# A nanobody against the helix and strand surface of ChpT

An aspartate on a β-strand, with an arginine close by, marked the binding site on the C-terminal domain of the histidine phosphotransferase ChpT from Robiginitomaculaceae. A charged helical face and nearby loops completed the surface. All structures here were modeled, so every effect on binding is a prediction rather than a measurement.

Target sequence: MSDIVLKLTASDLAALLCARVCHDLVGPVGALVNGVSLLDDEDSADMHEDAIDLIKVGTAQASAKLKFLRISFGAGGSAPAIIATAELEELCRGVYPDGKIVLDWQVEADGLDKPAARTLLNLVMLGVATVPLGGRVVVKASQSQAAANVSLICTGRKARLEDEVAHTLAGKAPQDGFSGRNIQPFYTGMIVRETGGSIQAVIEGETVTFAAILPIQQDEQ

Starting nanobody: QVQLQESGGGSVQAGGSLRLSCVASGSISRIIAMDWYRQAPGKQRELVAGISREDITVYGDFVKGRFTISRDNAKNTVYLQMDSLKPEDTAVYYCAALARRGKHGTARYWGHGTQVTVSS

Computed backbone of the complex, before any changes:
Amino acid sequence: MSDIVLKLTASDLAALLCARVCHDLVGPVGALVNGVSLLDDEDSADMHEDAIDLIKVGTAQASAKLKFLRISFGAGGSAPAIIATAELEELCRGVYPDGKIVLDWQVEADGLDKPAARTLLNLVMLGVATVPLGGRVVVKASQSQAAANVSLICTGRKARLEDEVAHTLAGKAPQDGFSGRNIQPFYTGMIVRETGGSIQAVIEGETVTFAAILPIQQDEQ
Amino acid sequence: QVQLQESGGGSVQAGGSLRLSCVASGSISRIIAMDWYRQAPGKQRELVAGISREDITVYGDFVKGRFTISRDNAKNTVYLQMDSLKPEDTAVYYCAALARRGKHGTARYWGHGTQVTVSS
């Protein structure tokens, strides 16, 4: 049992998010290390094409993940900004290229307020995790002057929504304390609630749905 | 551009079967998924089944094992085998394709739809 909410400081949150960033980059960087090792191995001269391909893949994966996480976890400047949804699609497809999961981009807005953009990227991370055997992740977003709406509809065999994900997304402390894994859905909920918005996740059959509503903060002259 | 042509719709008695076909043409190398949707009068269009380039399939919860989506890449055709049909399956069935557009975007293409009518 843990009353971890009383112990989660700003520095704890930062450390947990940093740990998650480092963990997500270990794979791509490892591919780079392996590719360079093949280039340096004099017994593998005929493997240089394979080494170059490994470096290209690792570089693309590391670059895509870093750009994605810079927006989803990072903060731009303190001023509000609009992020183009074409850029958000590019970030998502860079991290989740065509494969067992198809990102079905149905975003009609041309731009999203920074908190909504960050929420969308975080929900894509959560949504992909709900379909462990692959499937379809439908991404929807709209923005008016008053609010942004972001939703994901994730369908696949043995789709699942862990109770801890639903609870931490709602702002509840996890039963066994915060970790790099569960801090991400908790942080996602924080982004939404800081705008005065709401977020929820539900599962029905083999479909998990995430939905968030974020009020738009207007700048004063 | 992608063009989609459905066929195979019609009328059947409850408990019967139909097989829908959708032939894709045009810029088909850019297609990453093909789907069947349906729309009954007064209802929203809903996903029936989808299949990805890697043959990963998804089904709407209402399907409950009665329908099977499949693909023949040599003919650029996607099929929906519908068994144990019920009157509530009555709808217009649409083929859809999700295709890459340029380096980073996608577009969705729709067929004209084919009517499926299941009588009691």

Positions are numbered sequentially along each chain, without an antibody numbering scheme. Each design was made from, and compared with, the best one so far, called the template.

## Contacts across the site

In the starting model, the binder's CDR1 laid I32 and A33 against target V102, while binder D35 formed a salt bridge with target R136. CDR2 covered the target loops around K100 and G134. CDR3 reached both target D104 and the helical face bearing E89, E90 and R93.

Design 1, E to A at position 54 with R to V at position 108, was predicted to be strongly affinity-lowering. Binder E54 had packed on target G99, and binder R108 had formed a salt bridge with target D104. The nanobody now adopted a different pose, with its A54 grazing target S37 and its V108 making no steady contact. Losing the charge pair was a plausible cause, but the two mutations could not be separated.

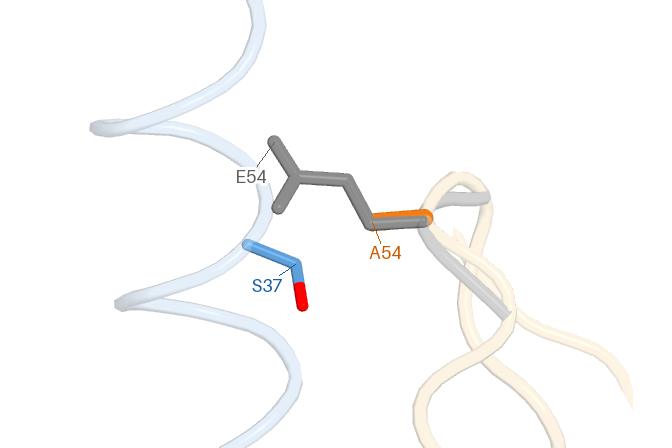
E to A at position 54 near target S37, with the old binder laid onto the new pose, the old side chain gray, the new one orange and target residues blue. In every panel, a dashed line is a polar contact in that particular model; the text follows the consensus of the predictions, so the two can differ.

Design 2 combined L to K at position 98 with H to K at position 104, and recognition of the target was expected to deteriorate sharply. Binder L98 had rested on target D104, and binder H104 had packed against and hydrogen-bonded to target E90. Lysines might seem suited to these acidic partners, yet no reliable pose emerged to show what either did.

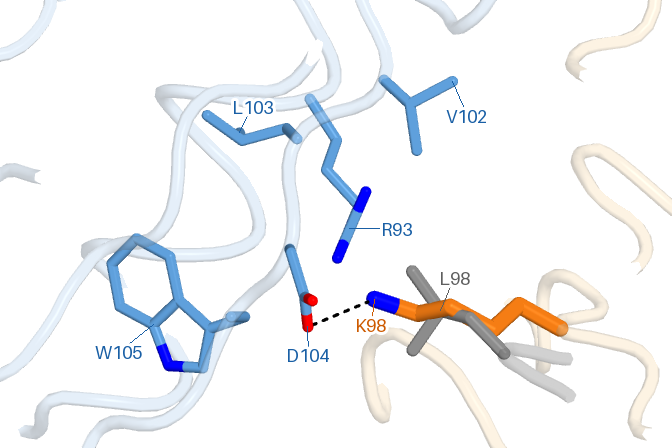
L to K at position 98, with target R93 and V102 through W105.

## CDR3 at the helical face

Design 3, T to Y at position 106, probably bound the target worse, according to the prediction. The binder's threonine had hydrogen-bonded to target E89 and R93. Tyrosine instead packed on target R93 and D98 and hydrogen-bonded to D98, while binder D61 lost a hydrogen bond to the backbone of target E206. The long ring apparently carried its hydroxyl beyond the partners that a short side chain could reach.

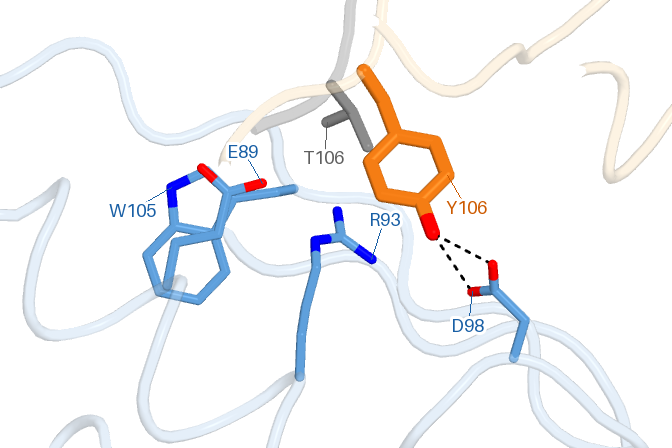
T to Y at position 106, with target E89, R93, D98 and W105.

Design 4 introduced G to R at position 105: a better binder, as modeled. Glycine had only brushed target E89, whereas arginine formed a salt bridge with it and packed on target A86 and E90. Binder T106 also gained packing on target R93, although binder I32 left target V102 and the hydrogen bond from binder D61 disappeared. A side chain here seemed to cover helical surface that glycine had left bare. This design became the template.

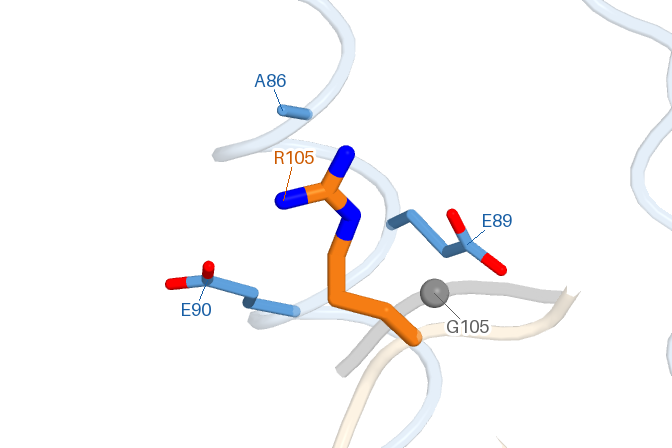
G to R at position 105, with target A86, E89 and E90.

## The loop edge and the helix

With design 5, I to K at position 56, binding was expected to fall far below that of the template. The binder's isoleucine had lightly touched target K100 and L133 through G135, and lysine kept only faint contact with K100 and L133. Placing a positive charge near target K100 may have been costly, though such light contacts hardly explained so large a drop.

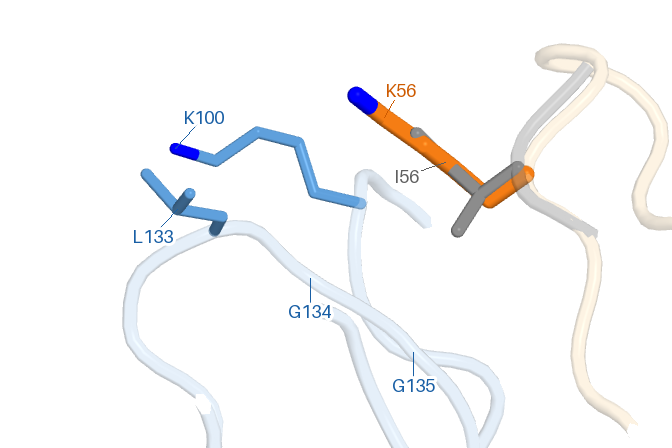
I to K at position 56, with target K100, L133, G134 and G135.

Design 6, R to F at position 105, was predicted to be affinity-preserving. Phenylalanine gave up the salt bridge to target E89 but packed on target A86, E89 and E90. Covering this surface therefore appeared to matter more than pairing with its charge. The template kept its arginine.

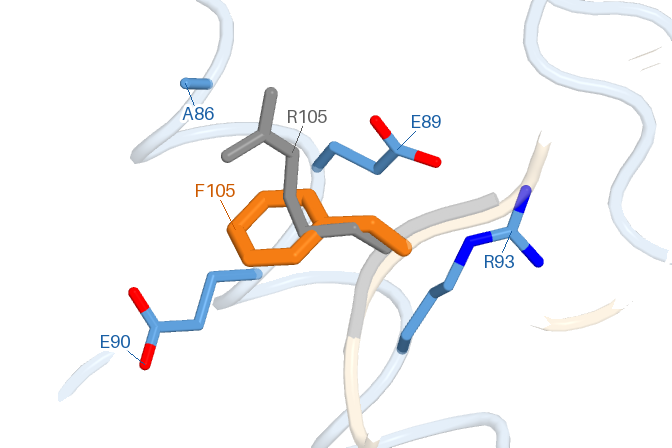
R to F at position 105, with target A86, E89, E90 and R93.

In design 7, R to L at position 105, recognition was expected to continue essentially unaltered. Leucine also replaced the salt bridge with packing on target A86, E89 and E90, suggesting that an aromatic ring was no more necessary than a charge. The template again stayed as it was.

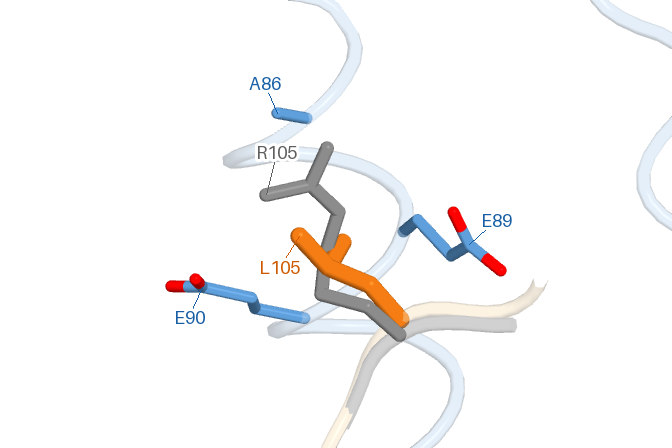
R to L at position 105, with target A86, E89 and E90.

Design 8, T to N at position 106, probably bound worse, judging by the model. Asparagine retained the backbone hydrogen bond to target E89, along with the hydrogen bond and packing at target R93, but lost threonine's side-chain bond to E89. Binder R105 also shifted its packing from target A86 to E89. As with tyrosine, polarity alone seemed insufficient without a hydroxyl close to the backbone.

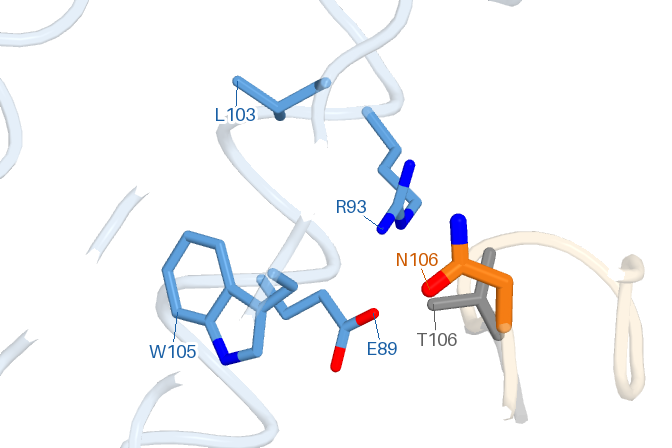
T to N at position 106, with target E89, R93, L103 and W105.

## The strands and adjoining loops

Design 9 paired I to F at position 32 with R to T at position 108: a far worse binder by prediction. Binder I32 had packed on target D98, and binder R108 had paired with target D104. The variant had no dependable pose. Crowding by the ring, loss of the salt bridge or both could have been responsible.

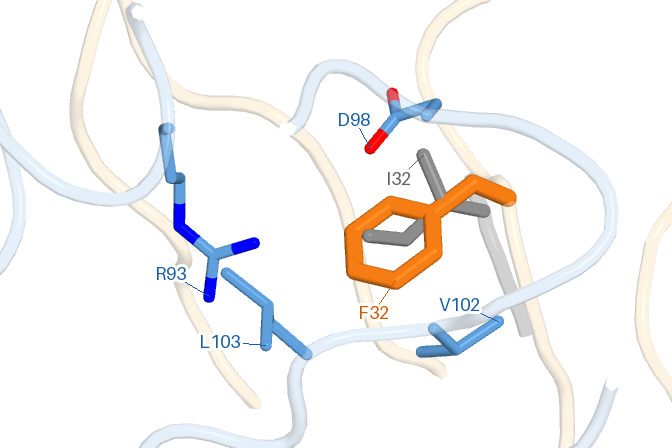
I to F at position 32, laid onto the earlier design's pose, with target R93, D98, V102 and L103.

For design 10, A to P at position 33 with S to I at position 52, expected binding decreased greatly relative to the template. Binder A33 had packed on target V102, which binder S52 only skimmed, and the variant could not be placed with confidence. Proline restricts the backbone and isoleucine adds branched bulk, so either might have disturbed this close approach.

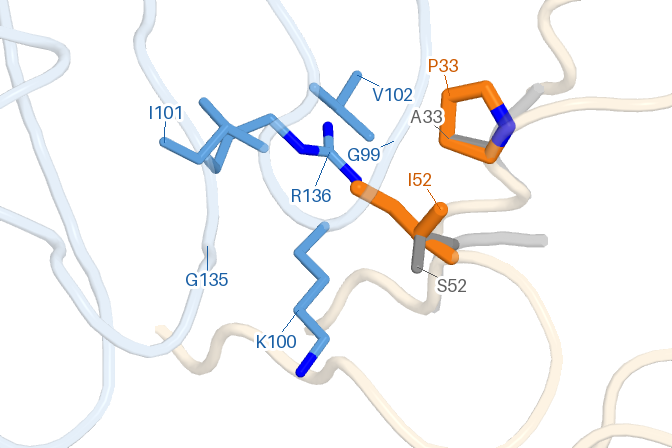
A to P at position 33 and S to I at position 52, laid onto the earlier design's pose, with target G99 through V102, G135 and R136.

Design 11, I to L at position 56 with V to M at position 58, was predicted to be strongly affinity-lowering. Leucine packed on target G134, where isoleucine had made only light contact. Methionine kept valine's packing on target R136 and T155 but lost G135, and binder A33 came away from target V102. Both mutations preserved hydrophobicity while removing β-branching, which suggested that shape mattered here, without identifying the position responsible.

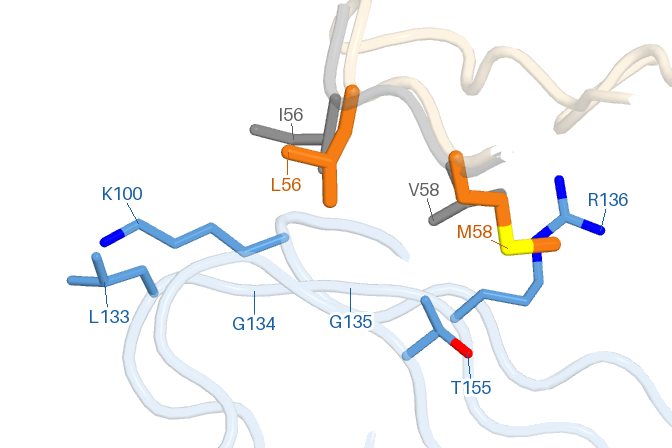
I to L at position 56 and V to M at position 58, with target K100, L133 through R136, and T155.

## From the helix to the strand

Design 12 made S to G at position 52 and R to H at position 105, and recognition was expected to remain about the same. Glycine, like serine, scarcely reached target V102. Histidine packed on target A86 and E89 and hydrogen-bonded to the A86 backbone, giving up the salt bridge and the packing on target E90. Binder R53 replaced binder E54 against target G99. The result fitted a tolerant position 105, and neither mutation was carried forward.

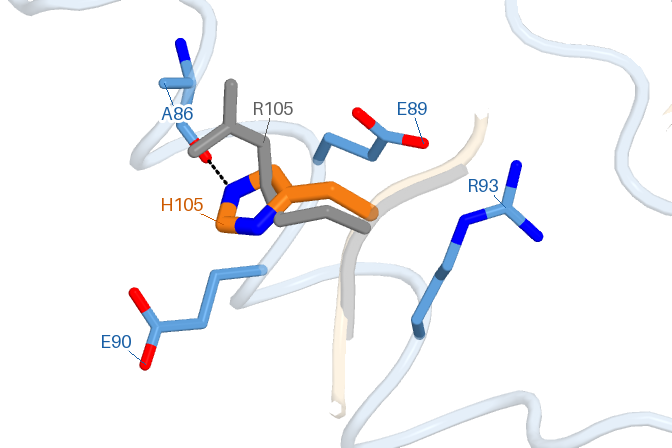
R to H at position 105, with target A86, E89, E90 and R93.

Design 13, R to L at position 100 with T to S at position 106, was modeled as probably binding better. Binder R100 had formed a salt bridge with target D98. Leucine packed on target R93 instead, and binder R53 took over the bridge to D98. Serine kept threonine's hydrogen bonds to target E89 and R93 while losing its packing on R93. The pair thus appeared to gain a nonpolar contact without sacrificing the polar network, although neither mutation was tested alone. Both entered the template.

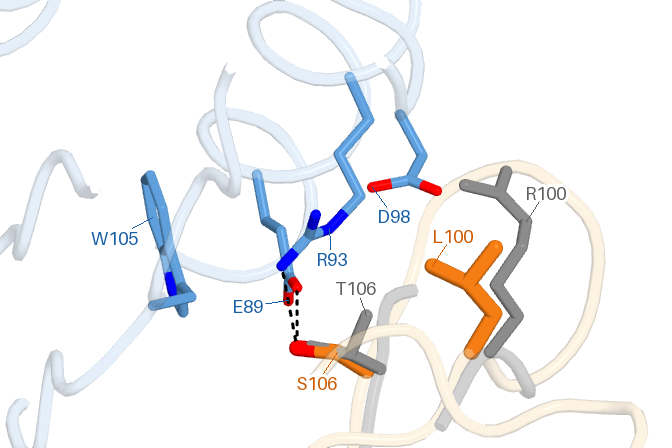
R to L at position 100 and T to S at position 106, with target E89, R93, D98 and W105.

Design 14 joined I to M at position 32 with L to K at position 98: a much weaker predicted binder. Binder I32 and L98 had packed on target D98 and D104, respectively, and no convincing pose remained. Lysine at position 98 had now accompanied this outcome twice, perhaps because burying its charge was costly, but each time another mutation was present.

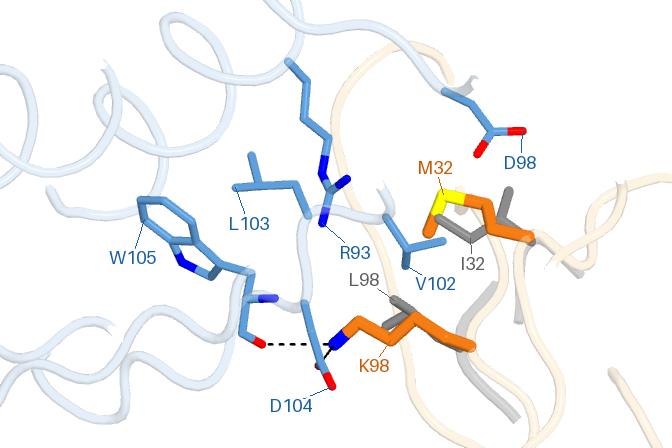
I to M at position 32 and L to K at position 98, with target R93, D98 and V102 through W105.

In design 15, S to N at position 106 with R to N at position 108, binding was expected to drop well below the template's. Binder N106 packed on target R93 and W105 but again lacked the side-chain hydrogen bond to target E89. Binder N108 only grazed target D104 and W105, ending the salt bridge. Binder E54 also lost packing on target K100, as did binder R105 on target A86 and E90. Design 8 implicated position 106, and the lost charge pair may have deepened the decline.

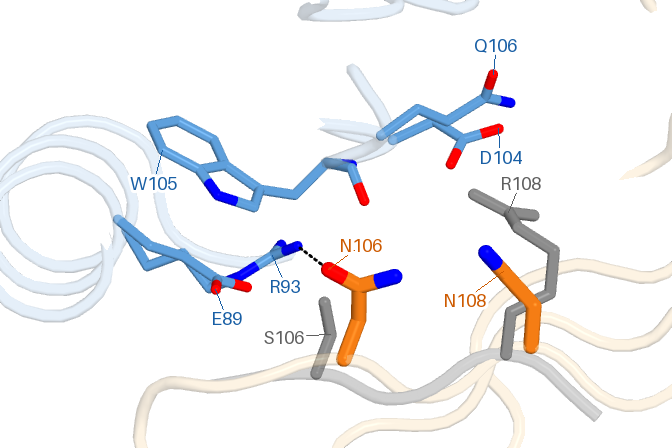
S to N at position 106 and R to N at position 108, with target E89, R93, D104, W105 and Q106.

## The interface as a whole

Design 13 was the best overall, carrying R to L at position 100, G to R at position 105 and T to S at position 106. Its interface was modeled with confidence, and its predicted binding was far better than that of the starting nanobody.

Final nanobody: QVQLQESGGGSVQAGGSLRLSCVASGSISRIIAMDWYRQAPGKQRELVAGISREDITVYGDFVKGRFTISRDNAKNTVYLQMDSLKPEDTAVYYCAALALRGKHRSARYWGHGTQVTVSS

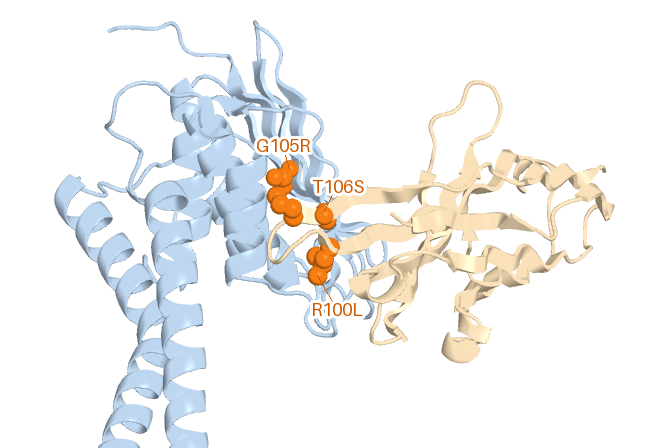
The final complex, with the target pale blue, the binder pale orange and side chains that differ from the start as orange spheres.

At the target's helical face, the predictions favored a substantial side chain at binder position 105, with arginine, phenylalanine and leucine serving about equally. Position 106 favored serine or threonine, able to bond to both target E89 and R93, over asparagine or tyrosine. Leucine at position 100, tested together with that serine, suited target R93 while binder R53 paired with target D98.

Along the strands and loops, the predictions favored keeping binder R108 and L98 against target D104, I32 against target D98, small residues at positions 33 and 52 near target V102, and β-branched I56 and V58 over target G134 through R136. Most of that evidence came from paired mutations. The changes to avoid were lysine at binder position 56 and, less certainly, lysine at position 98 or loss of the arginine at position 108.